# Antibody variants against a Vibrionaceae coiled coil protein

The surface this antibody Fv covers is mostly helical and rich in charged and polar side chains. It belongs to a coiled coil domain-containing protein from Vibrionaceae. Every structure and binding outcome here comes from computation, not measurement.

Target sequence: MQRQEMIDKLHNRLQDWNQEIDKLEEKANVASANAKAEYRESIEHLRARKEQAKTRINELQHASDDAWDDIKQGAEQALTSLKDAYDSAKQKF

Starting design: VH: QVQLQQWGAGLLKPSETLSLTCAVYGGSFSGNDWSWIRQPPGKGLEWIGEIDDDGSTIYNPSLKSRVTMSVDTSKNQFSLKVSSVTAADTAVYFCARTSRSGFAMDVWGKGTTVTVSS VL: QSVLTQPPSASGTPGQRVSISCSGSSSDIGKMMVWWYQQLPGTAPKLLIFADNQRPSGVPDRFSGSKSGTSASLAISGLRSEDEADYYCAAIESGTGTVVFGTGTKVTVL

This is the structural model for those sequences.
């Protein structure tokens, strides 16, 4: 149950970030032609970090007991990295 | 018990897009991952990828450039598209539930045979 | 790219014990739980073992799984004619999050 609660919590945090990235992508889609290329590059970087975070969370779901703590730290770090990338990217929008 | 029903076009020409849908019955759509797996004739299983109910995906790197998965939570369905098919994409395609509490693909659809003709 | 290697075939007579190996690496089986799937001819795979050695409800206790280091094993004791099937191990590859199936083993009951 403690493992499952942690996995569910991490999935929920990722879902929240997915919604925030979707909002930025909507802004990119209505931007002027001059701004679209820069915004698209920023969205691509955010989605790559989201993919990394999802991967770490799925690895945690399947981790053996002796690898759990290390993989959990990696998943938490991936979400922190996504947050930092988002904060940097949203300054450009 | 959870059951998966899958459907889609079974005969394609090269360069077309494969499109399959899987519907989930008798269980929760949220809180699980949903997977696609394929098996070429006489060969082993190949995992294609998985998607959760918010649309987050993981794809097999060897297929990632051609694969798109999606969900429709209002219908409890998830879908697979594989673009630019060739004869190498001929296989039986399965959908499956990957339970977050069981850590396994524990419920499988019956499979859809897809043939890519020349 | 992880590869989970299994022998291509194994056989036994009714009542015997058959074991199937699954050879992986430190980046898959060494860190990750192992599943086993049974695929009867013409059917979808069925989950046989999860979390290295756990049986889902409905799987007879004559099926058992074990794991040591970077290798896993499925044992079928009291072999029966209905056990004739293809068997696959599976695990996550660390780093990519990719599910990797083993190469598959055809079990024949003689």
């Amino acid at each position: 149950m403690q493992r499952q609660e942690m996995i569910d919590k991490l999935h929920n945090r990722l879902q929240d970030w997915n919604q925030e990235i979707d909002k930025l992508e909507e802004k990119a889609n209505v931007a002027s032609a001059n701004a679209k290329a820069e915004y698209r590059e920023s969205i691509e970087h955010l989605r790559a970090r989201k993919e990394q975070a999802k991967t770490r969370i799925n690895e945690l779901q399947h981790a053996s007991d002796d690898a759990w703590d290390d993989i959990k730290q990696g998943a938490e770090q991936a979400l922190t990295s996504l947050k930092d990338a988002y904060d940097s990217a949203k300054q450009k929008f | 018990q959870v059951q998966l029903q899958q459907w889609g076009a079974g005969l394609l020409k090269p360069s077309e897009t494969l499109s399959l849908t899987c519907a989930v019955y008798g269980g929760s759509f949220s809180g699980n991952d949903w997977s696609w797996i394929r098996q070429p004739p006489g060969k082993g299983l190949e995992w294609i990828g998985e998607i959760d109910d918010d649309g987050s995906t993981i794809y097999n790197p060897s297929l990632k450039s051609r694969v798109t998965m999606s969900v429709d939570t209002s219908k409890n369905q998830f879908s697979l598209k594989v673009s630019s098919v060739t004869a190498a994409d001929t296989a039986v395609y399965f959908c499956a539930r990957t339970s977050r509490s069981g850590f396994a693909m524990d419920v499988w659809g019956k499979g859809t045979t897809v043939t890519v003709s020349s | 790219q992880s590869v989970l290697t299994q022998p291509p075939s194994a056989s036994g007579t009714p009542g015997q014990r058959v074991s199937i190996s699954c050879s992986g690496s430190s980046s898959d089986i060494g860190k990750m739980m192992v599943w086993w799937y049974q695929q009867l001819p013409g059917t979808a795979p069925k989950l046989l073992i999860f979390a290295d050695n756990q049986r889902p409800s409905g799987v007879p206790d004559r099926f058992s799984g074990s794991k040591s280091g970077t290798s896993a094993s499925l044992a079928i004791s009291g072999l029966r004619s209905e056990d004739e099937a293809d068997y696959y191990c599976a695990a996550i590859e660390s780093g990519t999050g990719t599910v990797v199936f083993g190469t598959g083993t055809k079990v024949t009951v003689l």

Numbering is sequential along each chain. Binder residues carry VH or VL, and unprefixed residues are the target's. Each variant is made from the incumbent, the best design so far, and compared with it.

## VH D54->S and VL K31->F

What happens with serine in CDR-H2 and phenylalanine in CDR-L1? Predicted binding is far weaker. In the incumbent, VH D54 rests against Q15 and has a backbone hydrogen bond with N18, while VL K31 has backbone hydrogen bonds with S64 and touches A67. The variant cannot be placed reliably on the target, and neither change can be blamed alone.

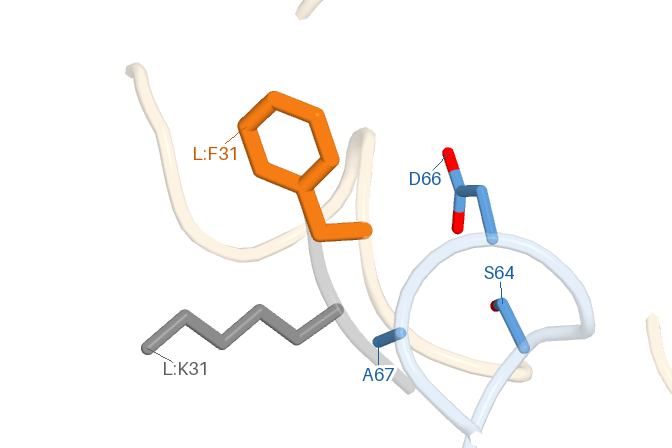
VL K31->F is overlaid on the incumbent's pose, with the old side chain gray, the new one orange and target S64, D66 and A67 blue. The close-ups each come from a single predicted structure, whose polar contacts are dashed; the text goes by what most predictions agree on, which may be fewer bonds.

## VH R100->N and VL G97->M

How do asparagine in CDR-H3 and methionine in CDR-L3 fare? Predicted affinity decreases sharply. VH R100 lies against H11, near the like charge of K54, and VL G97 forms a backbone hydrogen bond with E59. Removing the arginine might ease repulsion, but any benefit is hidden in a pair that yields no dependable complex.

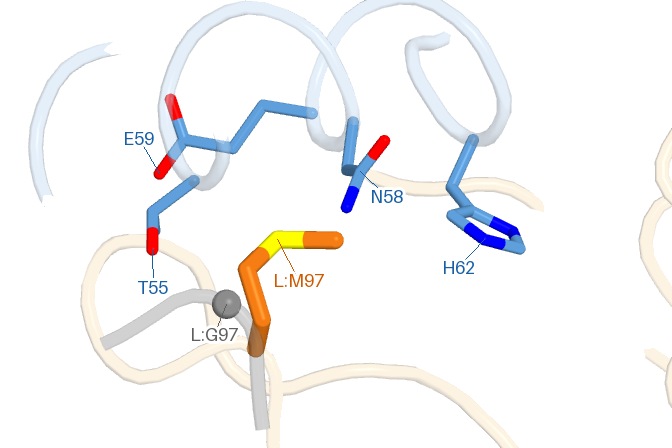
VL G97->M is shown with target T55, N58, E59 and H62.

## VL G95->Q

Does glutamine suit this CDR-L3 position? Predicted binding is weaker. The glycine has backbone hydrogen bonds with R56 and E59, whereas the variant's placement is uncertain. The loop may need glycine's flexibility to make that approach.

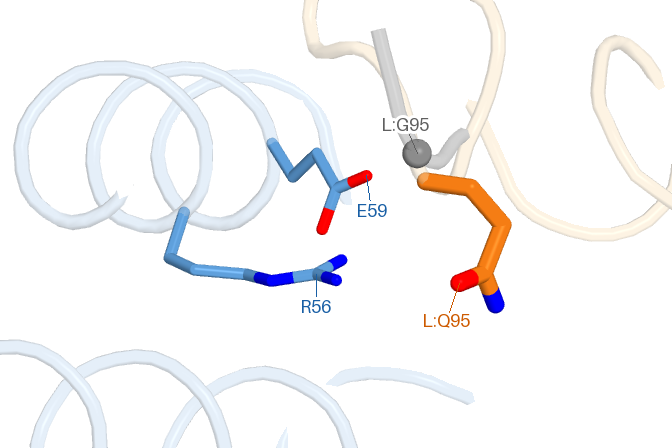
VL G95->Q appears beside target R56 and E59.

## VL M32->R

What does arginine do here in CDR-L1? It greatly decreases predicted affinity. The methionine leans on E59 and H62. Arginine could in principle pair with E59, but no trustworthy arrangement emerges, suggesting that nonpolar contact matters more here.

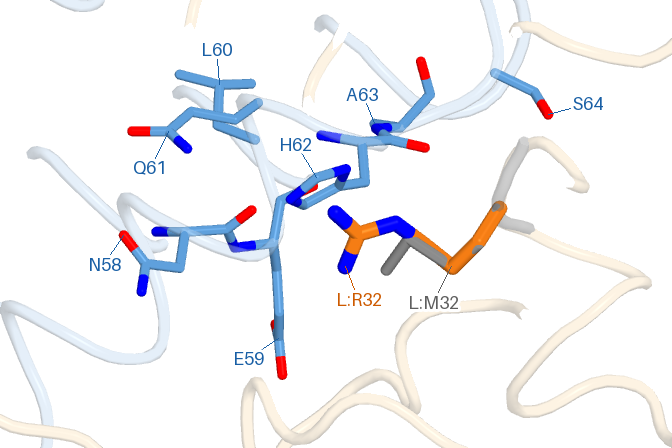
VL M32->R is overlaid on the incumbent's pose, alongside target N58 through S64.

## VH D33->R and VL G97->R

What follows from arginines in CDR-H1 and CDR-L3? Predicted binding becomes much weaker. VH D33 forms a salt bridge with K54, and VL G97 has its backbone bond with E59. Reversing the charge beside K54 is a plausible cause, although the changes are not separated and their new contacts cannot be established.

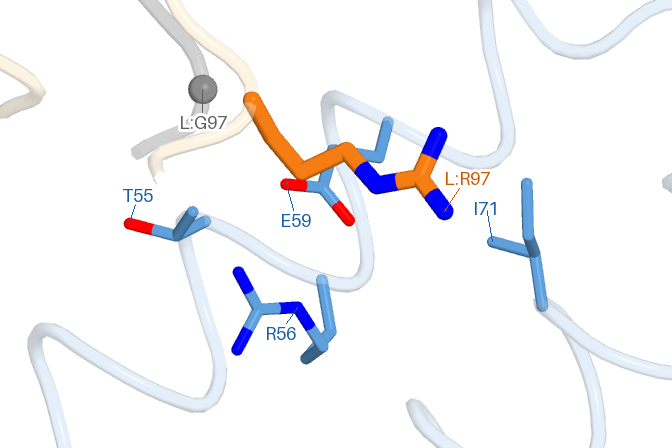
VL G97->R is overlaid on the incumbent's pose, with target T55, R56, E59 and I71.

## VH F103->L and VL K31->W

How does leucine in CDR-H3 combine with tryptophan in CDR-L1? The result is a large decrease in predicted affinity. VH F103 meets I7 and Q61 and has a backbone hydrogen bond with H62, while VL K31 engages S64 and A67. Either the lost ring or the added bulk could disturb the fit, but the modelled complex is too uncertain to tell.

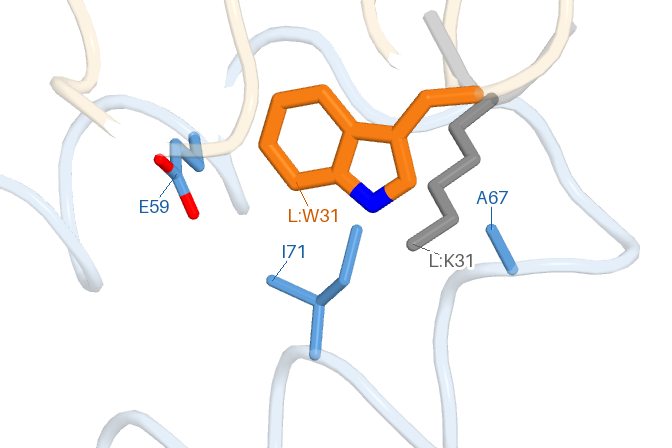
VL K31->W is overlaid on the incumbent's pose, with target E59, A67 and I71.

## VL M32->N

What if this methionine becomes a short, neutral amide? Predicted binding is far weaker. The methionine's contacts with E59 and H62 give way to an unresolved binding mode. Since arginine also fares poorly, the position probably prefers a hydrophobic side chain. The starting design remains the incumbent.

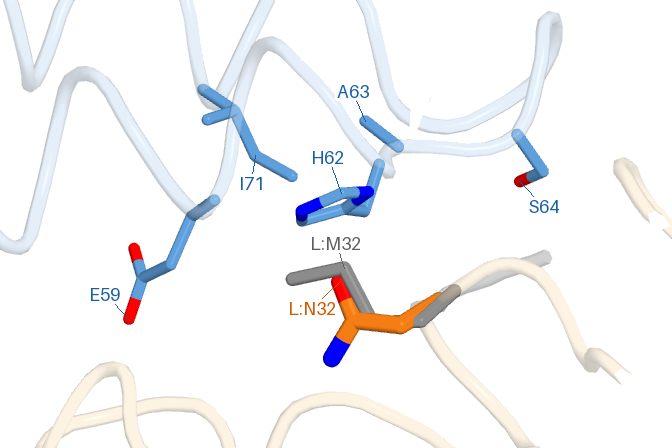
VL M32->N is drawn with target E59, H62, A63, S64 and I71.

## VH S101->D and VL G97->Y

What comes of aspartate in CDR-H3 and tyrosine in CDR-L3? Predicted affinity increases, and both changes enter the incumbent. VH S101 only grazes Q4, and the aspartate finds no consistent partner. Where VL G97 offers a backbone bond with E59, tyrosine spreads across T55, N58, E59 and H62. Elsewhere, VH D54 loses touch with Q15. The ring's coverage of the helix is the likelier explanation, though neither change is tested alone.

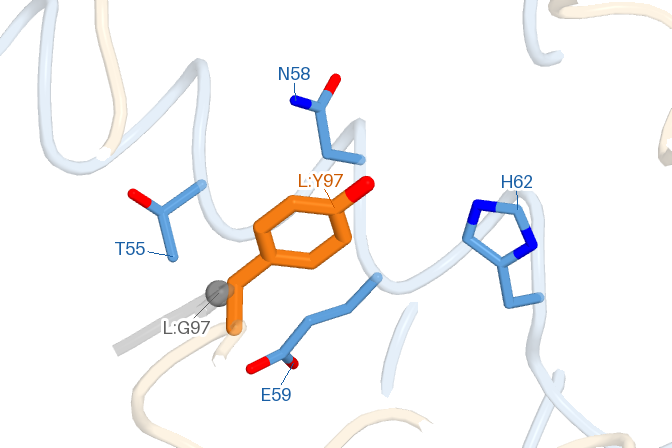
VL G97->Y is shown with target T55, N58, E59 and H62.

## VH S56->T

Does an extra methyl group matter in CDR-H2? Predicted binding is stronger, so threonine is carried forward. The serine contacts K54, while threonine keeps that contact, reaches E51 and hydrogen bonds to K50. VH D33 also gains a hydrogen bond to N58, and VH I58 meets T55. The branched side chain may seat this region more snugly while retaining a hydroxyl.

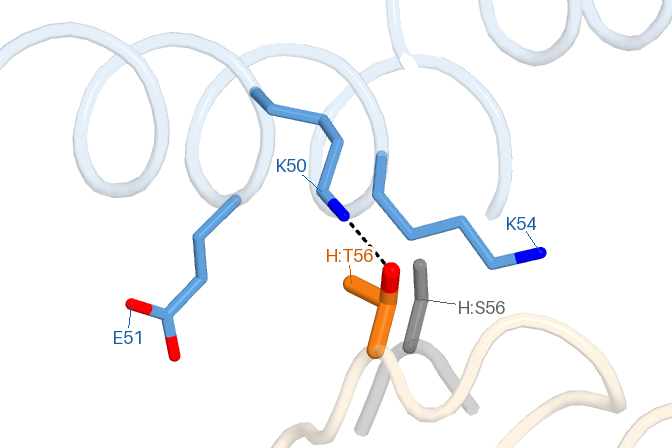
VH S56->T appears with target K50, E51 and K54.

## VH G102->S

What is the effect of a small side chain here in CDR-H3? Predicted affinity decreases, and glycine stays. Neither residue holds a lasting target contact, but VH R100 loses its contact with Q61. An indirect shift in the loop is possible.

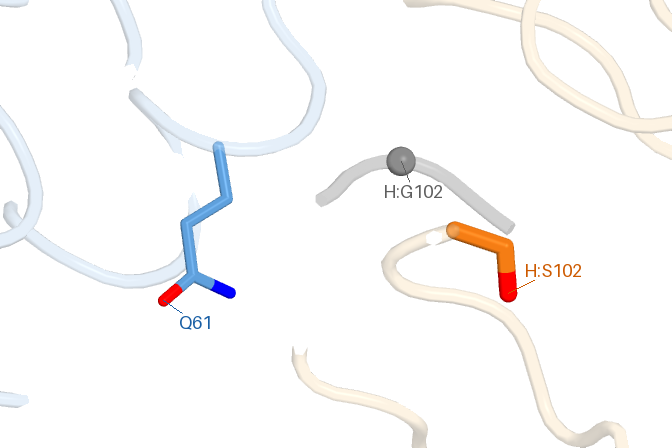
VH G102->S is drawn with target Q61.

## VL Y97->L

How does leucine compare with tyrosine? Predicted binding is much weaker, so the incumbent stands. Tyrosine covers T55, N58, E59 and H62, while the leucine variant has no reliable placement. A broad, flat ring may fit this helix face better than a branched aliphatic group.

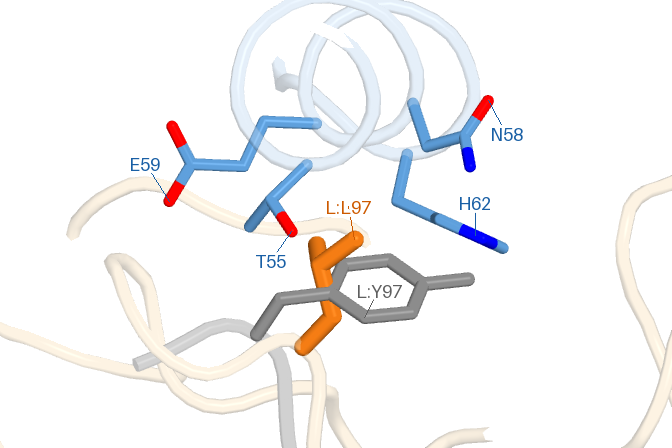
VL Y97->L is shown with target T55, N58, E59 and H62.

## VH E50->S

What happens when this CDR-H2 glutamate becomes serine? Predicted affinity decreases steeply, and the change is dropped. Glutamate hydrogen bonds to N58, whereas serine makes no persistent contact. VH D33 loses its bonds with K54 and N58, and VH D52 no longer rests against K54. That lysine instead gains a salt bridge with VH D54 and a hydrogen bond with VH T56. The glutamate apparently supports a polar network that these new bonds cannot replace.

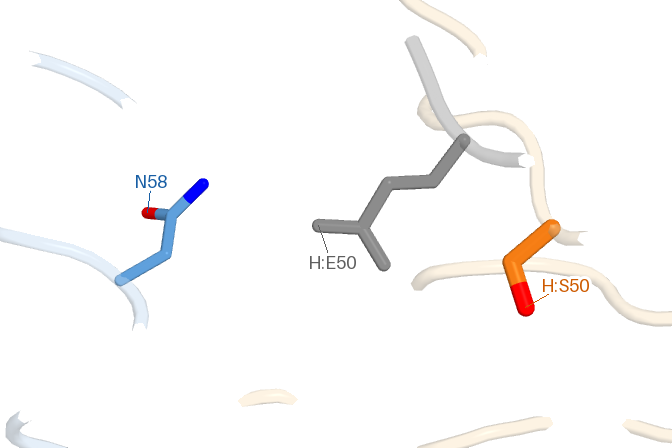
VH E50->S appears with target N58.

## VH S99->R

How does arginine fare at this CDR-H3 position? Predicted affinity increases, making this variant the incumbent. Serine and arginine both merely brush Q61, so the contacts do not explain the gain.

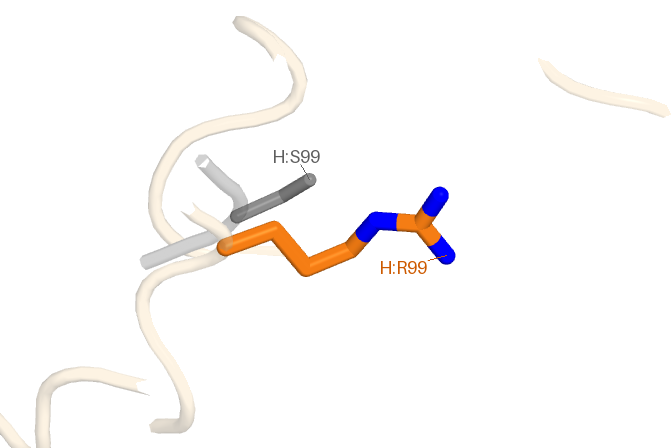
VH S99->R is shown with no target residue near enough to draw.

## VH G102->K

What does lysine do in place of this glycine? Predicted binding is essentially unchanged, and the incumbent keeps glycine. Both residues only skim Q61 and H62. Because lysine is tolerated, simple lack of room is unlikely to explain the serine result.

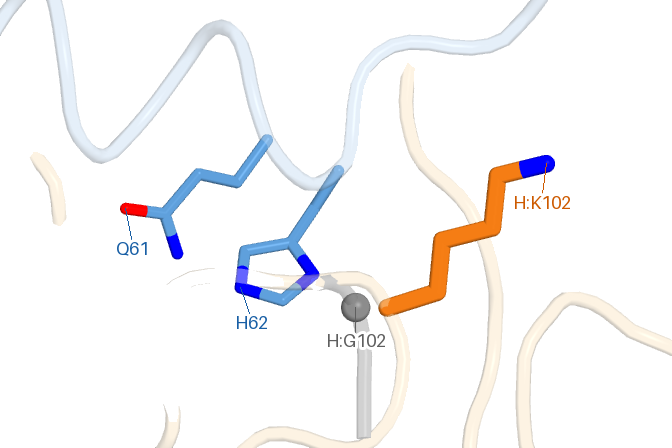
VH G102->K is drawn with target Q61 and H62.

## VL M33->F and VL Y97->F

What do phenylalanines in CDR-L1 and CDR-L3 bring? Predicted binding is far weaker, and neither is kept. VL F33 retains the methionine's contacts with H62, A63 and S64 and adds R3. VL F97, like tyrosine, meets T55, N58 and E59, and both positions keep their backbone bonds. Elsewhere, VL M32 gains contact with A63 and VL G95 a backbone bond with R56, but VL K67 loses its hydrogen bond to S64. That loss or the missing tyrosine hydroxyl may contribute, though such similar contacts leave the size of the drop unexplained.

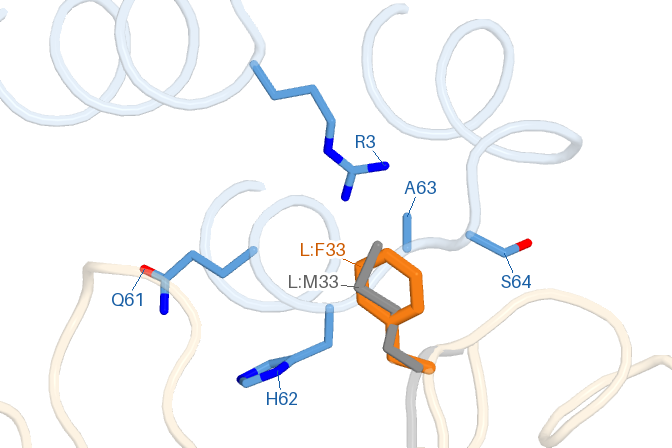
VL M33->F appears with target R3, Q61, H62, A63 and S64.

## The best design and what the target wants

The best design carries VH S56->T, VH S99->R, VH S101->D and VL G97->Y. Its predicted binding is far stronger than the starting design's, and its interface is modelled with confidence.

Final design: VH: QVQLQQWGAGLLKPSETLSLTCAVYGGSFSGNDWSWIRQPPGKGLEWIGEIDDDGTTIYNPSLKSRVTMSVDTSKNQFSLKVSSVTAADTAVYFCARTRRDGFAMDVWGKGTTVTVSS VL: QSVLTQPPSASGTPGQRVSISCSGSSSDIGKMMVWWYQQLPGTAPKLLIFADNQRPSGVPDRFSGSKSGTSASLAISGLRSEDEADYYCAAIESGTYTVVFGTGTKVTVL

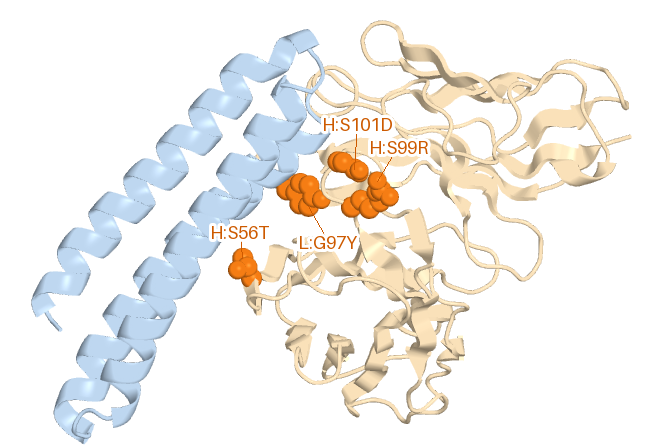
The whole final complex shows the target in pale blue, the binder in pale orange and the side chains that differ from the start as orange spheres.

Around K54 and N58, the predictions favor acidic side chains at VH D33, VH E50 and VH D52, with the hydroxyl-bearing VH T56 beside K50. Across T55, N58 and E59, they favor the ring of VL Y97, with glycine retained at VL G95. H62 is met by the hydrophobic VL M32, VL M33, VL W35 and VL I92, while S64 takes hydrogen bonds from VL K31 and VL K67. Several of these roles rest on modelled contacts without an isolated test, and VL Y97 is best supported by the leucine comparison. VH R99 is also favored, for no evident reason.

The predictions argue against arginine or asparagine in place of VL M32, serine for VH E50 or VH G102, glutamine for VL G95, and leucine for VL Y97. Paired changes also suggest caution about reversing the charge of VH D33 or putting aromatic bulk in place of VL K31 or VL M33.